# Nanobody recognition of a Streptosporangiaceae anti-sigma factor antagonist

The target is an anti-sigma factor antagonist from Streptosporangiaceae: MRHQHLPGLSLIALAGEIDRTTSAQLADYVARVRRAGDHVVFDLTELRFLDSSGLRVLLMCAQACAAEGVQVHLAGARAAPARLLTTTGLGGHLPVHAEVEQAITAAVTQGG

The starting nanobody, numbered sequentially along its chain: EVQLVESGGGLVQAGGSLRLSCVASGIDIDLHSLAWYRQPPGNERDWVATIWLDSIKYADSVKGRFTVSRDNAKNTLYLQMNSLEPEDTATYYCWDKNFKIWGQGTLVTVSS

Modelled complex:
Amino acid sequence: MRHQHLPGLSLIALAGEIDRTTSAQLADYVARVRRAGDHVVFDLTELRFLDSSGLRVLLMCAQACAAEGVQVHLAGARAAPARLLTTTGLGGHLPVHAEVEQAITAAVTQGG
Amino acid sequence: EVQLVESGGGLVQAGGSLRLSCVASGIDIDLHSLAWYRQPPGNERDWVATIWLDSIKYADSVKGRFTVSRDNAKNTLYLQMNSLEPEDTATYYCWDKNFKIWGQGTLVTVSS
């Protein structure tokens, strides 16, 4: 897991597998690196596996961000993670982008 | 195929209680934004309550009398309705925001 802070934005890159055995570690990492009041972009490009336990961590972050008037964006999902996002209908609830650059652009231009 | 089926409606005297159920199939409701709406006879659908993750919100007209809960093991959303009034007479619908899908509805009639 890696992160980068941009003006008003926390970019968090996930890699490998996120499941029930690793989701608590993800939650702790996100809580440590996310700046309050930032929009968040989760870069899922290097993520090979994501289940509902991991997705719940991302959605809890989205709920916290919504309370602060900012938004979570998901980007770059492939294979199994992409299928999970589709089968949960998540695009109807929060922004899902094909590429990280699209998510960054959307986060910077939304304000909020 | 995604489907929502409401049940538990019926005739009840003013001051009484009912519990409505919404059983989901084809989705895991744990991660979904779900809502109850109601449509009084001859009127439009009115928002009643929304549940998403740990957040529950209620319309002012039902606050303190209605309670939303979720049983993930049964994939079921509940609406507990207490202190019912004749104005609560309506067809009650559950709604999934992620897929924008309505159930068929269950009729609640509150007699004076």
């Amino acid at each position: 897991m890696r992160h980068q802070h941009l003006p008003g934005l926390s970019l968090i890159a996930l890699a490998g597998e996120i499941d029930r055995t690793t989701s608590a570690q993800l939650a702790d990492y996100v809580a440590r690196v996310r700046r309050a009041g930032d929009h968040v972009v989760f870069d899922l490009t290097e993520l090979r596996f994501l289940d509902s336990s991991g997705l719940r961590v991302l959605l809890m972050c989205a709920q916290a961000c919504a309370a602060e008037g900012v938004q979570v964006h998901l980007a770059g999902a492939r294979a199994a993670p992409a299928r999970l996002l589709t089968t949960t209908g998540l695009g109807g609830h929060l922004p899902v982008h094909a590429e990280v650059e699209q998510a960054i652009t959307a986060a910077v231009t939304q304000g909020g | 195929e995604v489907q929502l089926v409401e049940s538990g409606g019926g005739l009840v005297q003013a001051g009484g209680s009912l519990r409505l159920s919404c059983v989901a199939s084809g989705i895991d409701i744990d991660l979904h934004s779900l809502a109850w709406y109601r449509q009084p006879p001859g009127n439009e659908r009115d928002w009643v309550a929304t549940i998403w993750l740990d957040s529950i919100k209620y319309a002012d007209s039902v606050k303190g009398r209605f309670t939303v809960s979720r049983d993930n093991a049964k994939n079921t959303l509940y609406l507990q309705m207490n202190s019912l009034e004749p104005e609560d007479t309506a067809t009650y619908y559950c709604w999934d925001k992620n897929f924008k899908i309505w159930g068929q509805g269950t009729l609640v009639t509150v007699s004076s």

All structures and changes in binding described here are computed predictions, not measurements.

## 1. Tryptophan in place of Leu53

With tryptophan in place of Leu53 in CDR2, the nanobody is a poorer predicted binder. The leucine rests against Leu59, Met60 and Gln63 on a target helix, whereas the variant cannot be placed reliably. The larger indole may be hard to accommodate in this binding arrangement. The starting design remains the incumbent.

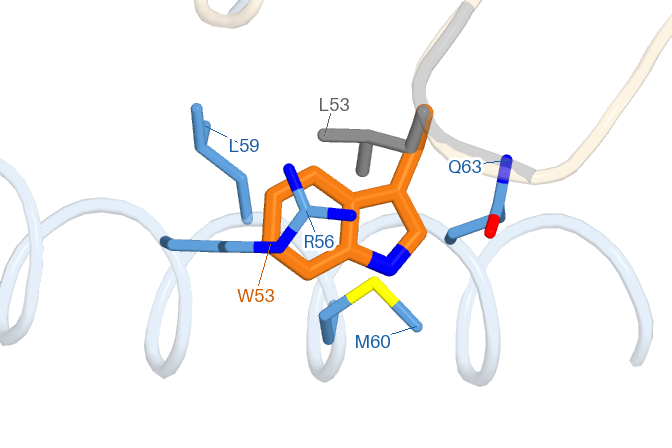
Leu53 (old, gray) and tryptophan (new, orange) are overlaid on the earlier pose beside target Arg56, Leu59, Met60 and Gln63 (blue). Only one of the repeated predictions is pictured each time, with dashes for its possible hydrogen bonds; some don't hold up in repeat predictions, and the text doesn't count them.

## 2. Tryptophan in place of Asn98

Tryptophan in place of Asn98 in CDR3 is predicted to be harmful. The asparagine hydrogen-bonds to the backbone of target Thr88 and lies against Gly89, where a helix gives way to a loop. The variant's position is uncertain, perhaps because so close an approach leaves little room for an indole.

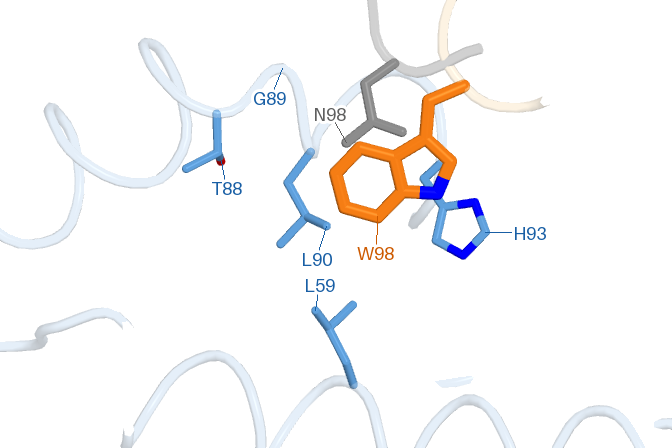
Tryptophan replaces Asn98 near target Thr88, Gly89 and His93.

## 3. Isoleucine in place of Asp30

A design with isoleucine in place of Asp30 in CDR1 comes out behind in the prediction. The aspartate forms a salt bridge with target Arg56, which a hydrocarbon cannot do. That loss may explain why no dependable complex emerges.

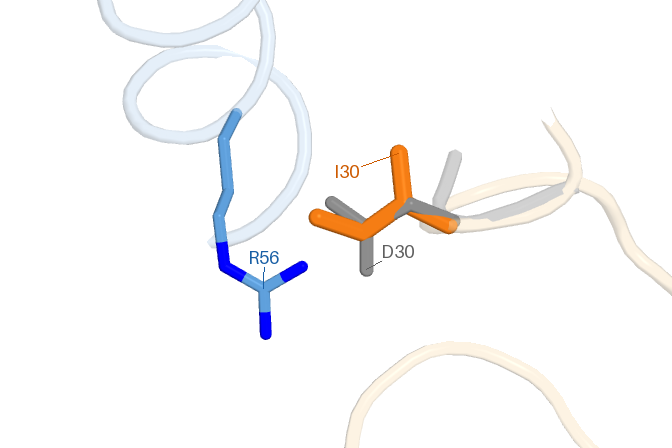
Isoleucine is overlaid on Asp30 beside target Arg56.

## 4. Tyrosine in place of Lys97

Tyrosine in place of Lys97 in CDR3 gives a poorer predicted binder. The lysine only grazes target Gly92 and His93, yet exchanging this flexible cation for a rigid ring leaves the binding mode unresolved. Such faint contacts do not explain the result.

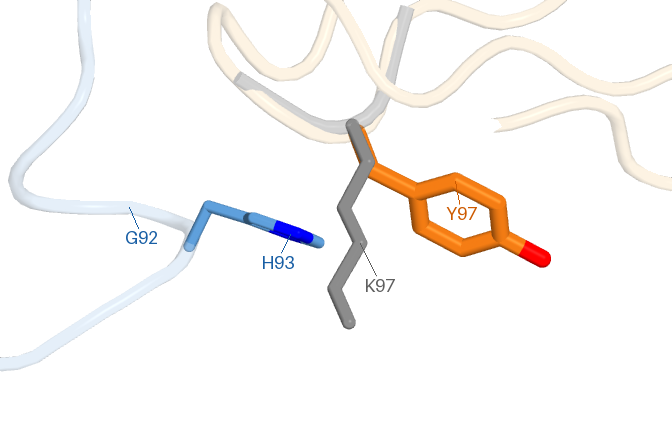
Tyrosine is overlaid on Lys97 near target Gly92 and His93.

## 5. Tyrosine in place of Phe99

Tyrosine in place of Phe99 in CDR3 is predicted to be harmful. The phenyl ring lies against target Thr88 and Gly89. An added hydroxyl might crowd this surface or lack a polar partner, but the variant's structure is too uncertain to tell.

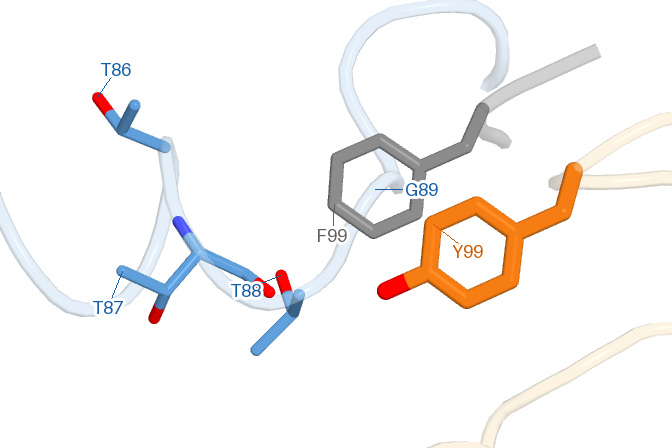
Tyrosine replaces Phe99 beside target Thr86 to Gly89.

## 6. Histidine in place of Leu31

With histidine in place of Leu31 in CDR1, the design falls behind in the prediction. The leucine nestles among target Ser52, Leu55, Arg56 and Leu59, while the variant finds no clear seat. A polar imidazole probably suits the two target leucines less well than an aliphatic group.

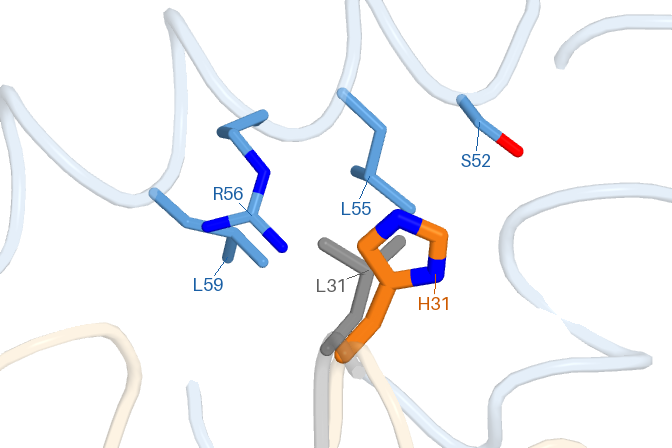
Histidine replaces Leu31 among target Ser52, Leu55, Arg56 and Leu59.

## 7. Leucine in place of Asp30

Leucine in place of Asp30 makes the nanobody a poorer predicted binder. The charge that pairs with target Arg56 is again removed, and the complex is again ill defined. Two differently branched hydrocarbons fare alike, suggesting that the carboxylate matters.

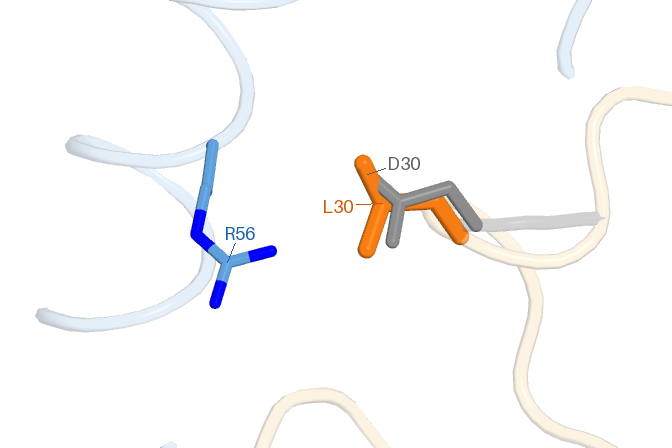
Leucine replaces Asp30 beside target Arg56.

## 8. Phenylalanine in place of Asn98

Phenylalanine in place of the nanobody's Asn98 comes out behind in the prediction. Asparagine meets target Thr88 and Gly89, but the ring's contacts cannot be assigned with confidence. Although smaller than tryptophan, it may still be too bulky.

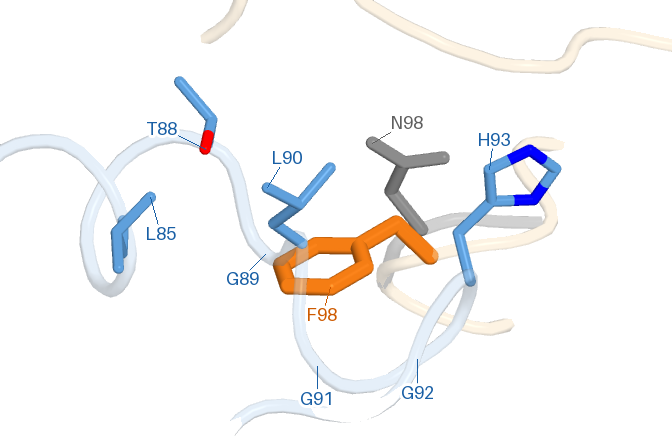
Phenylalanine is overlaid on Asn98 near target Leu85 and Thr88 to His93.

## 9. Threonine in place of Asn98

Threonine in place of the nanobody's Asn98 is predicted to be harmful. No convincing arrangement succeeds the contacts with target Thr88 and Gly89. Threonine is compact and polar, but it branches close to the main chain, which may crowd the target or constrain CDR3.

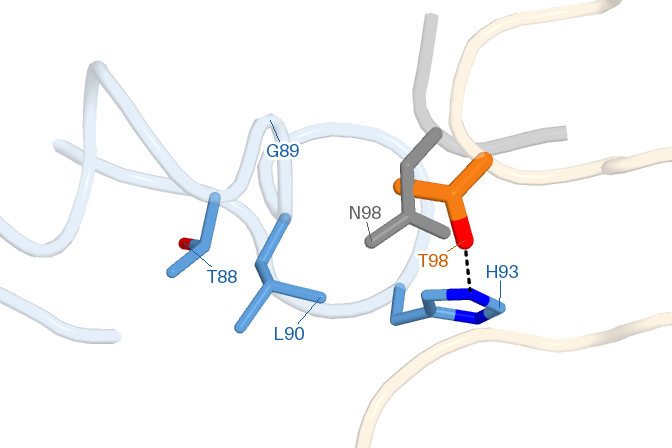
Threonine replaces Asn98 near target Thr88, Gly89, Leu90 and His93.

## 10. Phenylalanine in place of His32

The design with phenylalanine in place of His32 in CDR1 is a poorer predicted binder. Histidine hydrogen-bonds to the backbone of target Thr88. Phenylalanine keeps a flat ring but lacks the nitrogens for that bond, a plausible reason for its uncertain placement.

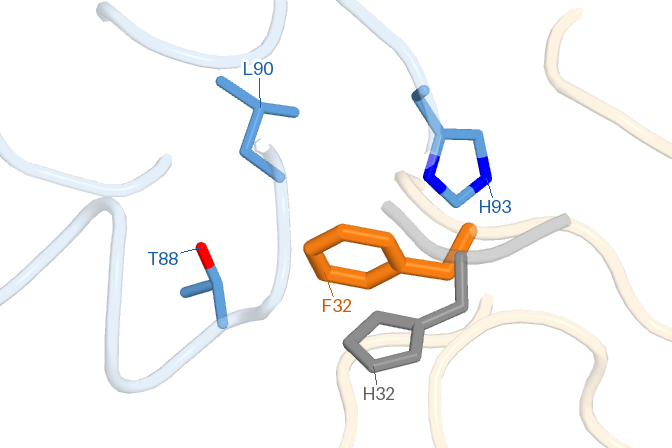
Phenylalanine replaces His32 near target Thr88, Leu90 and His93.

## 11. Tyrosine in place of Asn98

Tyrosine in place of Asn98 puts the nanobody behind in the prediction. Its hydroxyl could in principle form a hydrogen bond, as asparagine does with target Thr88, but no reliable complex results. Bulk is again a likely obstacle, and the starting design is still the incumbent.

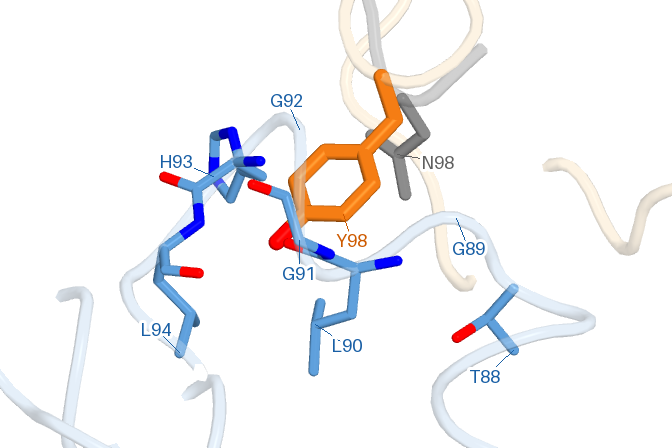
Tyrosine is overlaid on Asn98 beside target Thr88 to Leu94.

## 12. Glycine in place of Asn98

With glycine in place of Asn98, the nanobody is a far better predicted binder and becomes the incumbent. Glycine gives up the hydrogen bond and only brushes target Thr86 to Gly89, but the nanobody shifts. Its Ser33 gains a backbone-to-backbone hydrogen bond with target Thr88. Its His32 now leans on that threonine and hydrogen-bonds instead to the backbone of target Thr87, while its Leu31 loses contact with target Leu55 and Leu59.

Removing the side chain seems to supply room or flexibility that lets CDR1 pair with the target's main chain, something the larger replacements presumably cannot offer.

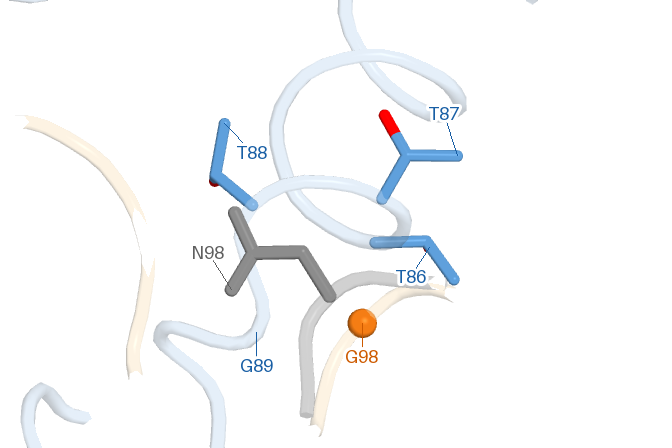
Glycine replaces Asn98 beside target Thr86 to Gly89, with the old binder laid onto the new pose.

## 13. Threonine in place of Trp52

Threonine in place of Trp52 in CDR2 is predicted to be very harmful. In the incumbent, the indole spans target Leu59, Leu90, His93 and Leu94, a largely hydrophobic patch between helix and loop. Threonine is probably too small to cover it, and the variant has no well-defined position.

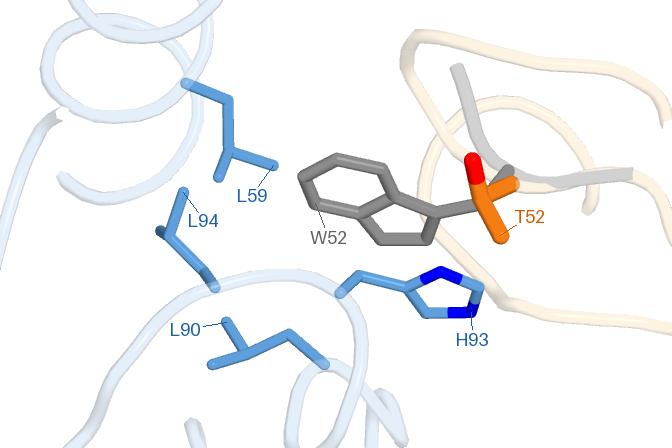
Threonine is overlaid on Trp52 among target Leu59, Leu90, His93 and Leu94.

## 14. Tryptophan in place of Leu53

Tryptophan in place of Leu53, now in a nanobody carrying Gly98, comes out ahead in the prediction and is kept. Leucine here touches target Leu59 and Gln63. The indole covers target Arg56, Leu59 and Met60 and hydrogen-bonds to Gln63, against which the nanobody's Asp54 also settles.

The same substitution is predicted to be harmful in design 1. The shifted pose apparently lets the broad ring use a surface it could not exploit before.

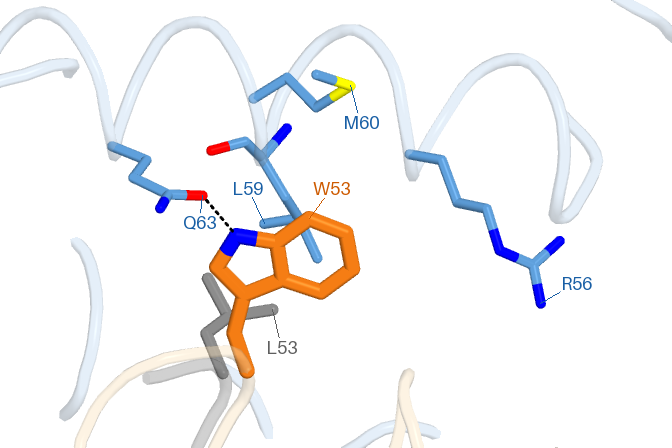
Tryptophan replaces Leu53 against target Arg56, Leu59, Met60 and Gln63.

## 15. Valine in place of Leu31

Valine in place of the nanobody's Leu31 is predicted to be helpful and is carried forward. Leucine contacts target Ser52 and Arg56, whereas valine meets target Leu55 and Leu59, the partners lost in design 12. Trading polar neighbors for hydrophobic ones probably suits an aliphatic side chain.

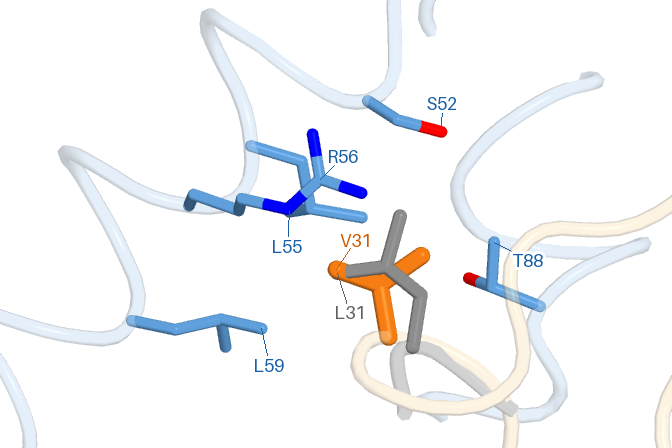
Valine replaces Leu31 near target Ser52, Leu55, Arg56 and Leu59.

## 16. Tyrosine in place of Asp54

Tyrosine in place of Asp54 in CDR2 is predicted to be harmless but brings no clear gain, so the incumbent stands. Aspartate rests against target Gln63 and hydrogen-bonds to it, while tyrosine scarcely reaches it. The nanobody's Trp53 gains packing against that glutamine, which may offset the loss.

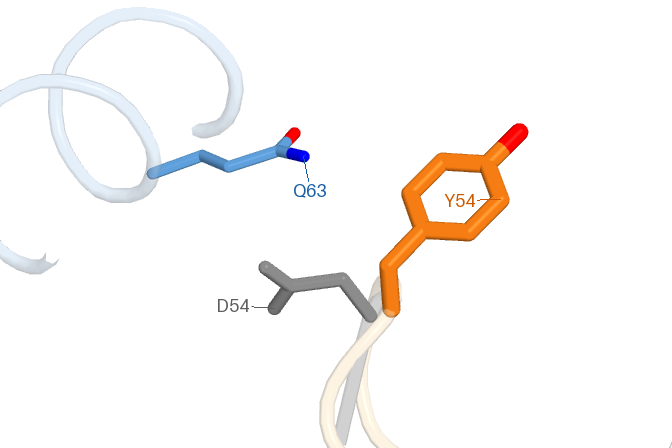
Tyrosine replaces Asp54 beside target Gln63.

## 17. Tyrosine in place of His32

With tyrosine in place of His32, the nanobody comes out far behind in the prediction. The ring lies against target Thr87 and Thr88 but lacks histidine's bond to the Thr87 backbone. The nanobody's Ser33 also loses its hydrogen bonds to target Thr88 and His93 and its contact with Gly89.

Nanobody Asp28 and Val31 gain packing against target Ser52, and nanobody Trp52 bonds to the backbone of target Thr88, but these additions appear not to repay the disrupted network.

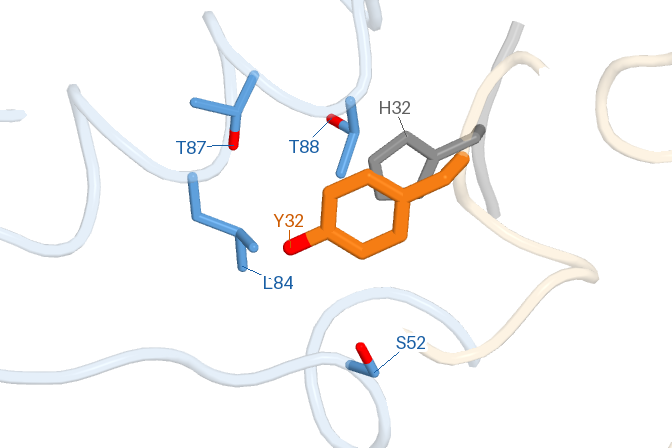
Tyrosine replaces His32 near target Ser52, Leu84, Thr87 and Thr88.

## What the target favors

Design 15 is the best overall, combining Val31, Trp53 and Gly98. It is a far better predicted binder than the start, with a confidently modelled interface.

Its sequence: EVQLVESGGGLVQAGGSLRLSCVASGIDIDVHSLAWYRQPPGNERDWVATIWWDSIKYADSVKGRFTVSRDNAKNTLYLQMNSLEPEDTATYYCWDKGFKIWGQGTLVTVSS

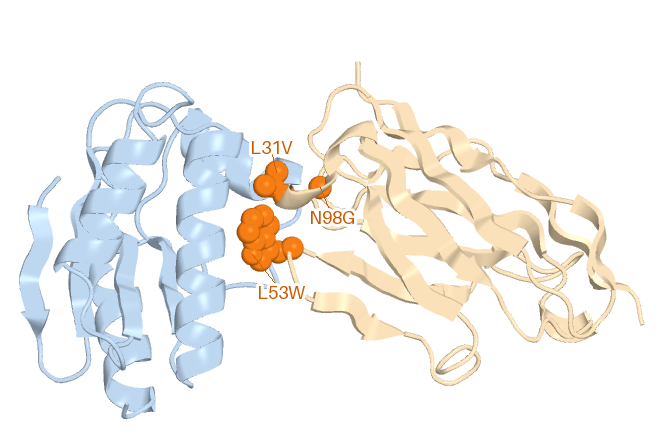
The final complex shows the target in pale blue, the nanobody in pale orange and the changed side chains as orange spheres.

The predictions favor a hydrophobic center around target Leu59. The nanobody supplies a compact aliphatic Val31, a broad Trp52 reaching toward target Leu90 and Leu94, and, once Gly98 is present, Trp53 along the helix. At the edge, its acidic Asp28 and Asp30 pair with target Arg56, while position 54 tolerates either aspartate or tyrosine.

Around target Thr87 to Gly89, the predictions favor hydrogen bonds to the main chain from nanobody His32 and Ser33, together with glycine at position 98. In the final model, nanobody Lys97 bonds to the backbone of target Gly91, and nanobody Phe99 rests on target Thr87.

The predictions disfavor aliphatic residues at nanobody position 30, histidine at 31, phenylalanine or tyrosine at 32, threonine at 52, and aromatic residues or threonine at 98. Tyrosine at 97 or 99 is also disfavored, although these, like the other early substitutions, are judged in the starting design, and position 53 shows that a preference can change with the pose.